The target is restriction endonuclease subunit S from Escherichia coli.

Target sequence: MQILNRFLTAEIRSLFPSEFEETELGWVPKGWKEGTLPEIAFINSTSWTNKNQPDYINYVDLSNAKDGRIYSIEKLSFNDAPSRARRILKKDDLIFGLVRPANRSFAYVHVDGLTGSTGFAVIRAQKTIYKNFIYYFVTYDKNIEELARIADGGAYPAIKPDDICTLPLIIP

Starting minibinder sequence: MRKSREEELKEMSLAMMIAAFLEDEAELLEAEAAAEGDEELAERLKEIKERAKRQLDTLRRKYREAKR

Structure prediction before any mutation:
Amino acid sequence: MQILNRFLTAEIRSLFPSEFEETELGWVPKGWKEGTLPEIAFINSTSWTNKNQPDYINYVDLSNAKDGRIYSIEKLSFNDAPSRARRILKKDDLIFGLVRPANRSFAYVHVDGLTGSTGFAVIRAQKTIYKNFIYYFVTYDKNIEELARIADGGAYPAIKPDDICTLPLIIP
Amino acid sequence: MRKSREEELKEMSLAMMIAAFLEDEAELLEAEAAAEGDEELAERLKEIKERAKRQLDTLRRKYREAKR
Repeated sequence: MQILNRFLTAEIRSLFPSEFEETELGWVPKGWKEGTLPEIAFINSTSWTNKNQPDYINYVDLSNAKDGRIYSIEKLSFNDAPSRARRILKKDDLIFGLVRPANRSFAYVHVDGLTGSTGFAVIRAQKTIYKNFIYYFVTYDKNIEELARIADGGAYPAIKPDDICTLPLIIP
Repeated sequence: MRKSREEELKEMSLAMMIAAFLEDEAELLEAEAAAEGDEELAERLKEIKERAKRQLDTLRRKYREAKR
């Protein structure tokens, strides 16, 4: 209880239930429950297929996302695009690089109309109330460290989208 | 007496997740109040949203400073 109070103003705290409870993840507002990421997010839910190919895409490669930002977008005809250029991105998506998680190749998507590499997990809130929560949960440094540990356990230093779903989560 | 750096970073991360959810929830409730014509409630919810956003920005900055 008292630990979290020093980081939130009394006025903001008055909008939560009056009680917090201790969990493995720390003190959280009472009524938040253990769960998994797929309960509040869609993961890799939309992609270009043979039936819905656009003439052009605005492509984000793994190397062009870092620490929350997209640094470069390349317009390509779809026929010239890499085979990986398949994930349909929407505003408020988190794109999280699956290769070498410690590289922090992730970004918050601020606009519609982008296409991402299949090297990303595209994590999309099921409801708008979860959009920023998901970002801060997945990109919490200890969670990135755990994903990096999982990646280092294999012959190739990558994780699967399902590995992100194993992170301990308390859902509001 | 003094918390470890790791414990402090964990607490800040959890506070950021809480503030992020509050900001998003206040934004939704603000839009709903406005749609119902309750302008006074909508303005109060907008204020709460903006305070949650400022708290989140402060926590992000403090997190970076503590991590150094």

All structures and binding outcomes below are computed predictions, not measurements.

## Design 1: Lys3 and Phe21

The binder takes glutamate in place of Lys3, which lies near the like-charged target Arg6, and leucine in place of Phe21, which rests against target Ile129, Tyr130, Phe133 and Pro172. Both are in helix 1. Versus the starting sequence, this design is predicted to bind far worse. No reliable pose emerges; lost aromatic packing is a plausible cause, but neither swap is isolated.

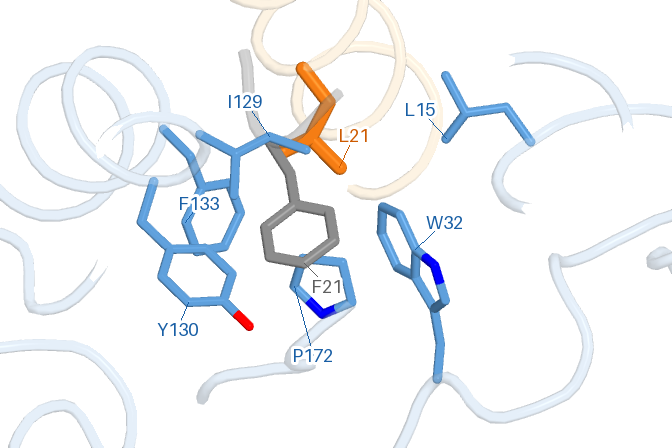
Leucine in place of Phe21 near target Ile129, Tyr130, Phe133 and Pro172, with the old side chain gray, the new one orange and target residues blue. These views use one predicted model apiece and draw its polar contacts as dashes; some don't hold up in repeat predictions, and the text doesn't count them.

## Design 2: Glu8

Aspartate in place of Glu8 shortens a helix 1 residue that forms a salt bridge with target Arg6. The swap greatly improves predicted binding. Asp8 keeps the bridge and meets target Phe7, while binder Glu11 gains contacts with target Asn5, Arg6 and Phe7. The shorter acid may draw this target segment closer. This design becomes the parent sequence, the base for further swaps.

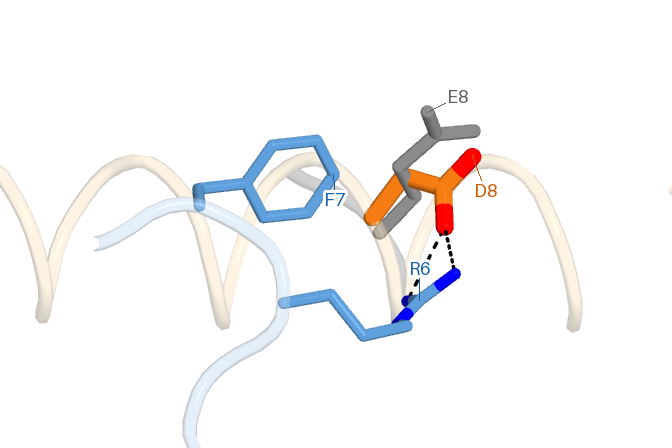
Aspartate in place of Glu8, with target Arg6 and Phe7.

## Design 3: Glu11 and Ala20

Helix 1 receives alanine in place of Glu11, which engages target Asn5, Arg6 and Phe7, and histidine in place of Ala20, which sits against target Asn132 and Tyr136. Computed against the parent sequence, the outcome is strongly negative for binding. The binder cannot be placed with confidence, so lost polar contacts and crowding by histidine both remain possible causes.

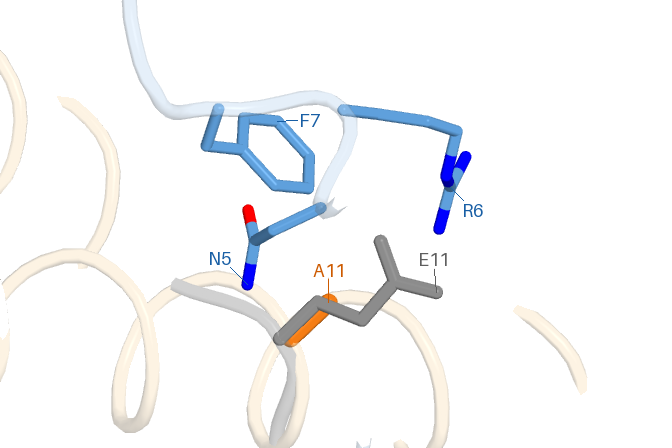
Alanine in place of Glu11, laid onto the earlier pose, with target Asn5, Arg6 and Phe7.

## Design 4: Asp8 and Glu11

Threonine in place of Asp8 and aspartate in place of Glu11 alter binder residues that both touch target Arg6 and Phe7. Versus the parent sequence, the modelled design binds worse. Neither new residue holds a lasting contact, and binder Phe21 leaves target Trp32. Removing the charge at position 8 may release the Arg6 segment.

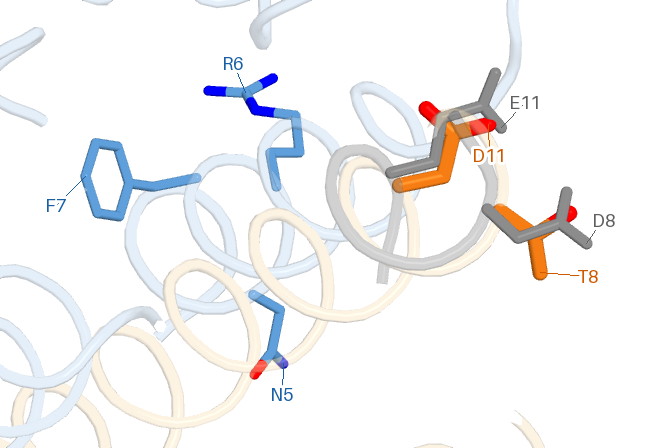
Aspartate in place of Glu11 and threonine in place of Asp8, with target Asn5, Arg6 and Phe7.

## Design 5: Phe21 and Tyr63

The binder takes lysine in place of Phe21, which contacts target Trp32, Ile129, Tyr130 and Pro172, and glutamate in place of Tyr63, which hydrogen-bonds from helix 2 to target Asp141. The pair sharply weakens predicted binding. No dependable pose results. Either a charge in a hydrophobic patch or an acid facing another acid could be responsible.

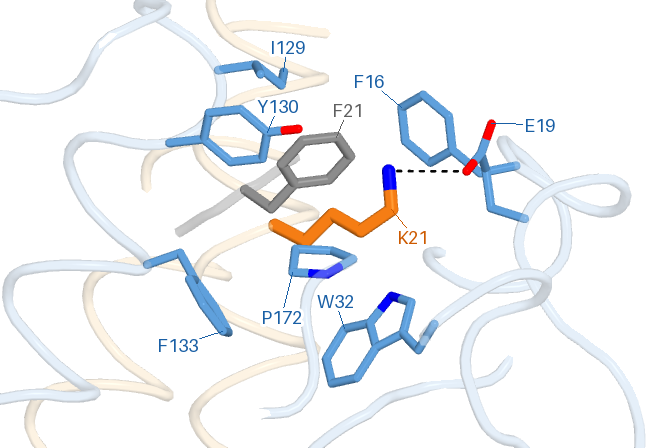
Lysine in place of Phe21, with target Trp32, Ile129, Tyr130 and Pro172.

## Design 6: Glu11 and Phe21

Glutamine in place of Glu11 neutralizes a binder partner of target Arg6, and isoleucine in place of Phe21 changes the side chain facing target Trp32 and Tyr130. The computed effect on binding is strongly negative. The pose is uncertain, as with the other Phe21 replacements, suggesting that the ring matters, although each comes with a second swap.

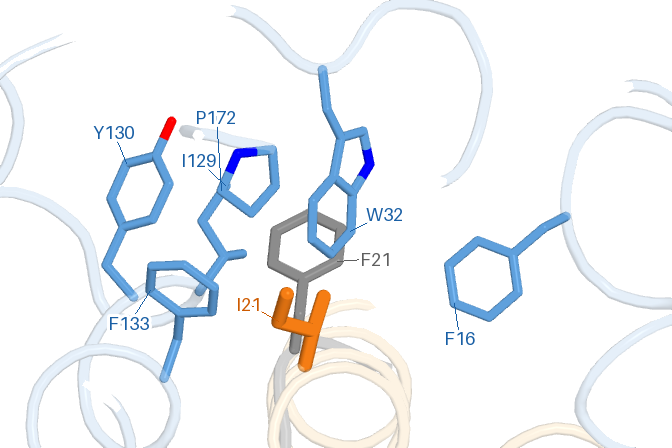
Isoleucine in place of Phe21, laid onto the earlier pose, with target Trp32, Ile129, Tyr130 and Pro172.

## Design 7: Asp8

Leucine in place of Asp8 puts a hydrophobic binder residue where the acid meets target Arg6 and Phe7. This design is expected to bind worse than the parent sequence. Leu8 finds no stable partner, and binder Glu11 loses its backbone hydrogen bond to target Asn5. The short acid probably helps hold its neighbors' contacts together.

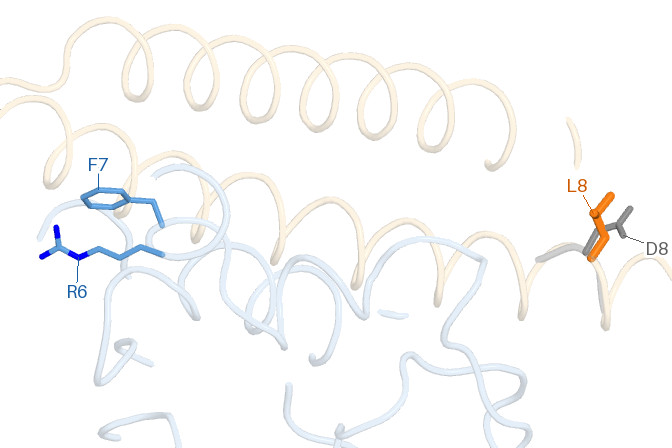
Leucine in place of Asp8, with target Arg6 and Phe7.

## Design 8: Met16

Helix 1 receives leucine in place of Met16, which leans on target Tyr136. The swap has essentially no effect on predicted binding and is not kept. Leu16 touches the same ring, which apparently accepts either hydrophobic side chain.

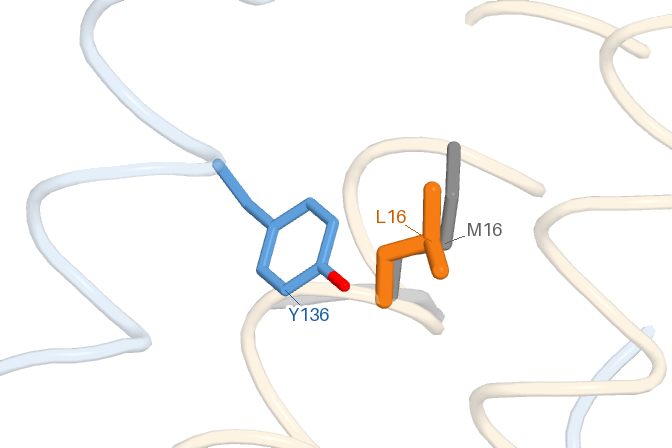
Leucine in place of Met16, with target Tyr136.

## Design 9: Ile48 and Gln55

Helix 2 takes phenylalanine in place of Ile48, which touches target Leu15, and leucine in place of Gln55, which contacts target Ile12 and hydrogen-bonds to the target Phe7 backbone. Computed against the parent sequence, the result is strongly negative. Phe48 still meets Leu15, and Leu55 reaches target Leu8 and Phe16 but cannot hydrogen-bond. That may explain why binder Asp8 and Glu11 also lose contacts, though either swap could contribute.

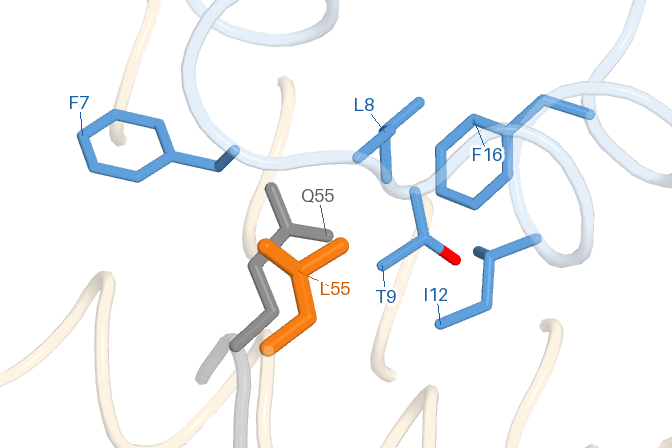
Leucine in place of Gln55, with target Phe7, Leu8, Ile12 and Phe16.

## Design 10: Leu9 and Glu23

Phenylalanine in place of Leu9 and aspartate in place of Glu23 change helix 1 residues that only graze target Tyr140 and Asn132, respectively. Versus the parent sequence, predicted binding is far worse. Phe9 meets target Lys142 and Asn143, Asp23 has no steady partner, and binder Phe21 and Asp24 lose packing against target Tyr130 and Lys131, respectively. The swaps may shift the helix.

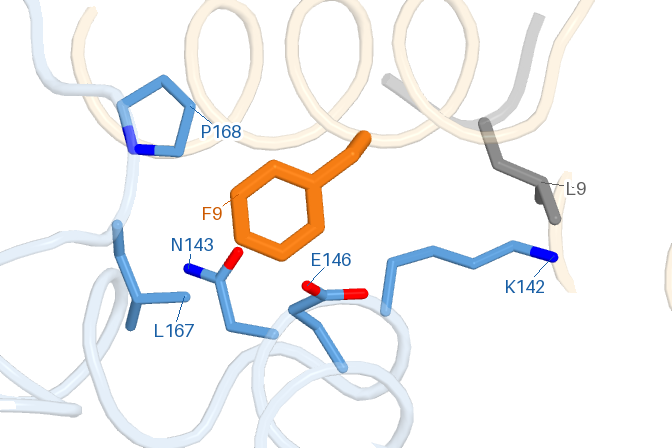
Phenylalanine in place of Leu9, with the old binder laid onto the new pose, near target Lys142 and Asn143.

## Design 11: Leu14

Helix 1 receives glutamine in place of Leu14, which lies against target Gly26 and Val28. The swap weakens modelled binding. Gln14 hydrogen-bonds to the target Leu25 backbone, which seemingly does not repay the lost nonpolar packing.

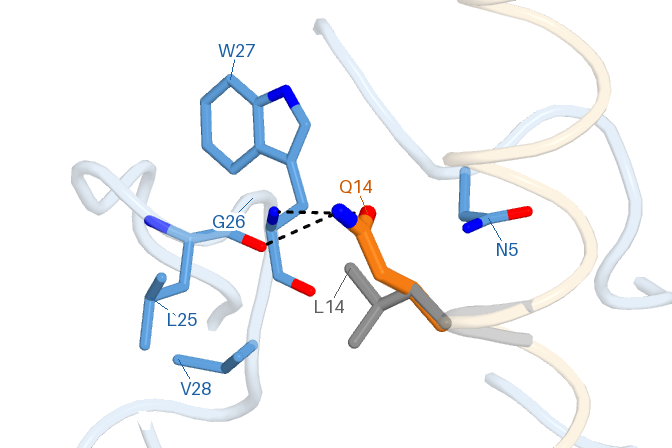
Glutamine in place of Leu14, with target Leu25, Gly26 and Val28.

## Design 12: Arg51 and Gln55

Helix 2 takes histidine in place of Arg51, which forms a salt bridge with target Glu11, and tyrosine in place of Gln55, which contacts target Phe7 and Ile12. The computed outcome is negative for binding. His51 touches target Glu11 and Ile12, and Tyr55 hydrogen-bonds to the backbone of target Phe7 and Leu8, but binder Leu59 loses Phe7. Tyrosine's bulk may disturb nearby packing, though the contacts give no clear answer.

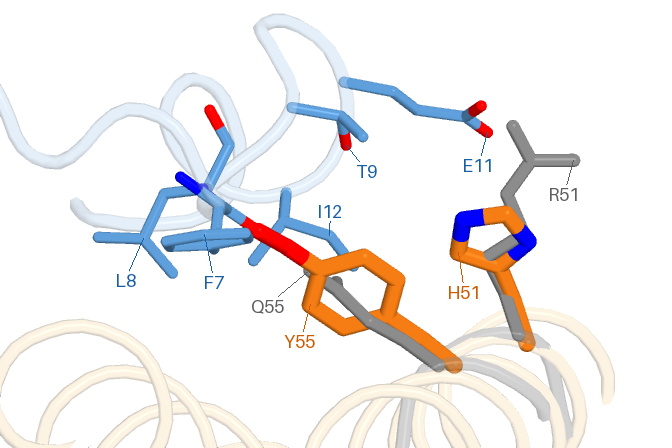
Tyrosine in place of Gln55 and histidine in place of Arg51, with target Phe7, Leu8, Glu11 and Ile12.

## Design 13: Arg51

Leucine in place of Arg51 removes the binder charge paired with target Glu11. The design is predicted to bind about as well as the parent sequence, which is retained. Leu51 rests against target Glu11 and Ile12, suggesting that packing can stand in for this salt bridge.

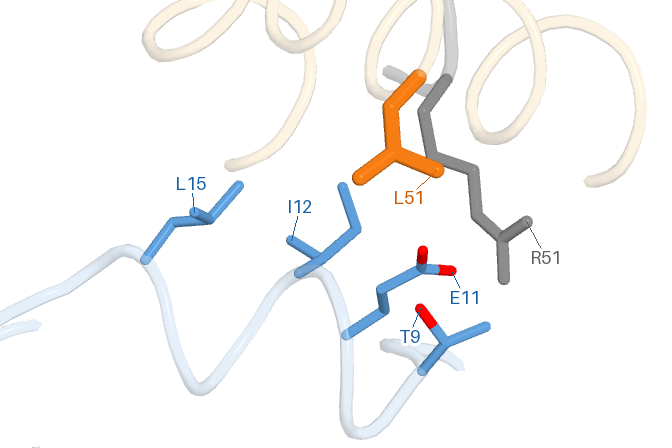
Leucine in place of Arg51, with target Glu11 and Ile12.

## Design 14: Ala20

The binder takes glutamate in place of Ala20, whose methyl group meets target Asn132 and Tyr136. The swap greatly weakens predicted binding. The binder adopts a different pose, with Glu20 hydrogen-bonded to target Tyr140. The original site probably lacks room for a large side chain, consistent with the histidine in design 3.

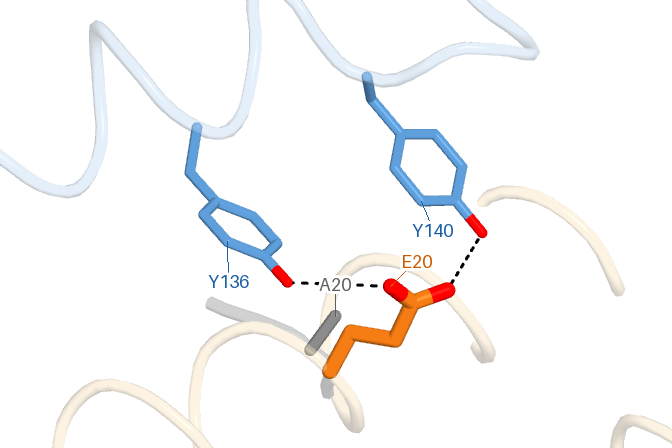
Glutamate in place of Ala20, with the old binder laid onto the new pose, near target Tyr136 and Tyr140.

## Design 15: Glu11 and Glu23

Helix 1 receives aspartate in place of Glu11, which engages target Asn5, Arg6 and Phe7, and valine in place of Glu23, which brushes target Asn132. The computed outcome is flat, and neither swap is kept. Asp11 retains Asn5 and Phe7 without the Arg6 bridge, and Val23 stays peripheral. This tolerance points to Thr8 as the likelier problem in design 4.

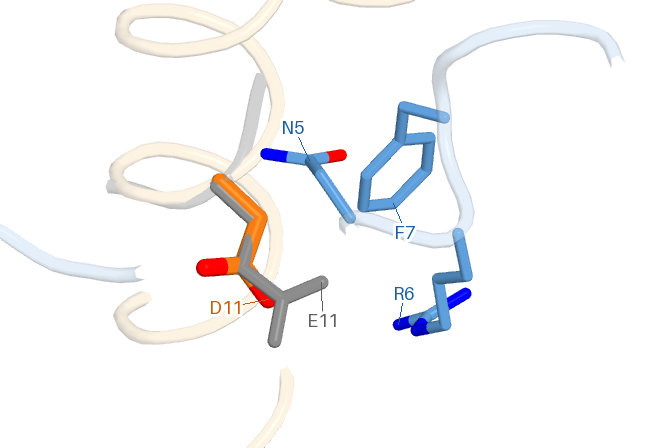
Aspartate in place of Glu11, with target Asn5, Arg6 and Phe7.

## Design 16: Gln55

Leucine in place of Gln55, now alone, removes the binder amide that hydrogen-bonds to the target Phe7 backbone. Versus the parent sequence, it is predicted to bind worse. Leu55 contacts target Leu8, Ile12 and Phe16, while binder Glu11 loses its hydrogen bond to target Asn5 and its salt bridge with target Arg6. Glutamine may help position this segment.

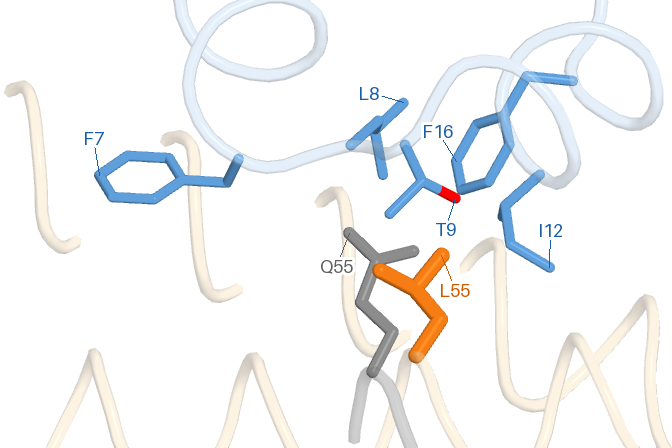
Leucine in place of Gln55, with target Phe7, Leu8, Ile12 and Phe16.

## Design 17: Met12 and Met16

Helix 1 takes leucine in place of Met12, which touches target Phe7, and leucine in place of Met16, which touches target Tyr136. The pair improves predicted binding, and this design becomes the parent sequence. Leu12 has no lasting contact and Leu16 keeps Tyr136, while binder Tyr63 gains contacts with target Tyr140 and Asp141, and binder Lys67 settles against Asp141. Because Leu16 alone is neutral, the gain likely comes from Leu12 or the combination, perhaps by reseating helix 2.

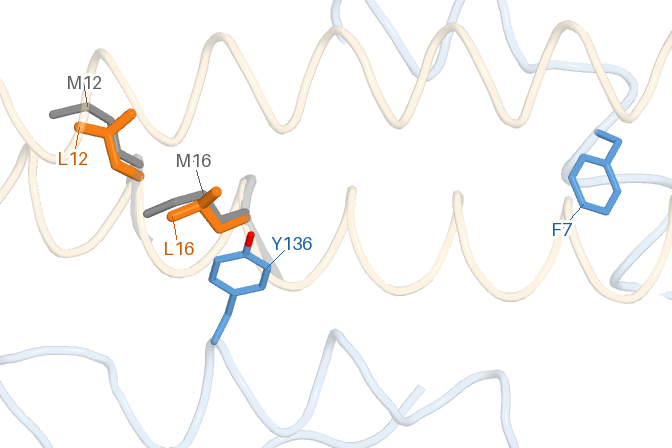
Leucine in place of both Met16 and Met12, with target Phe7 and Tyr136.

## Design 18: Leu14

Isoleucine in place of Leu14 reshapes the binder side chain lying across target Gly26, Trp27 and Val28. Computed against the new parent sequence, the outcome is strongly negative. Ile14 touches target Leu25 instead, and binder Glu6 loses its salt bridge with target Lys142. Branching nearer the backbone seems to spoil the fit despite similar hydrophobicity.

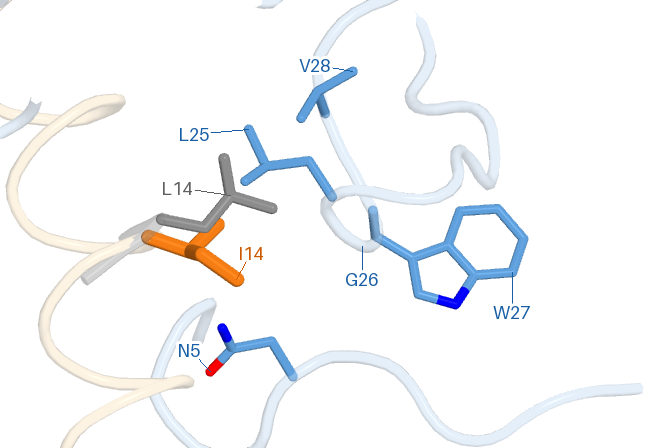
Isoleucine in place of Leu14, with target Leu25, Gly26, Trp27 and Val28.

## Design 19: Leu14 and Ala15

The binder takes isoleucine in place of Leu14, which spans target Gly26 to Val28, and leucine in place of Ala15, which has no regular partner. Versus the parent sequence, modelled binding is far worse. Ile14 keeps only Val28, and Leu15 reaches target Phe7 and Phe16. The added packing apparently cannot offset the change at position 14.

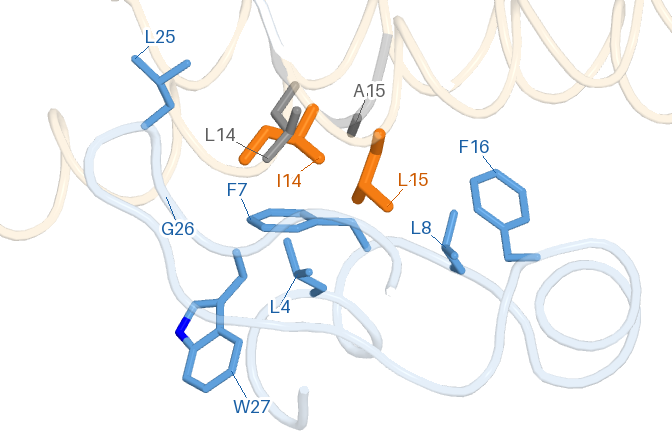
Isoleucine in place of Leu14 and leucine in place of Ala15, with target Phe7, Phe16, Gly26 and Trp27.

## What the target favors

Design 17 is the best overall, with aspartate in place of Glu8 and leucine in place of both Met12 and Met16. It is predicted to bind far better than the starting sequence, through a confidently modelled interface.

Final sequence: MRKSREEDLKELSLALMIAAFLEDEAELLEAEAAAEGDEELAERLKEIKERAKRQLDTLRRKYREAKR

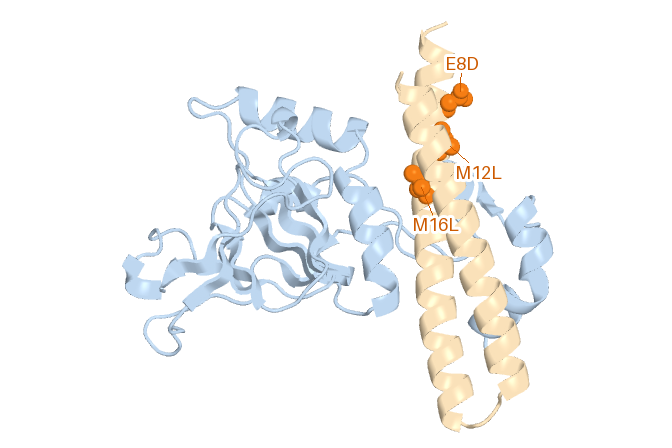
The final complex, with the target pale blue, the binder pale orange and side chains that differ from the start as orange spheres.

The predictions favor a closely fitted hydrophobic face on binder helix 1: leucine at 14 against target Gly26 to Val28, a small residue at 20 against target Asn132 and Tyr136, and probably an aromatic ring at 21 among target Trp32, Ile129, Tyr130 and Pro172. Position 16 accepts leucine or methionine. Binder Met17 and Ile18 extend this face but are untested.

Polar contacts surround it, pairing binder Glu6 with target Lys142, binder Asp24 and Glu27 with target Asn132 and Lys131, and binder Tyr63 and Lys67 with target Asp141; none is tested alone. The predictions also favor aspartate at 8, glutamine at 55 and leucine at 12 alongside Leu16, although positions 8, 12 and 55 are not among the final model's steady contacts. Position 51 tolerates leucine.

The models disfavor glutamine or isoleucine at 14, a large or charged residue at 20, loss of the acid at 8 and, less certainly, replacement of Phe21. Extra hydrophobic contact is not favored when it comes at the cost of the existing fit.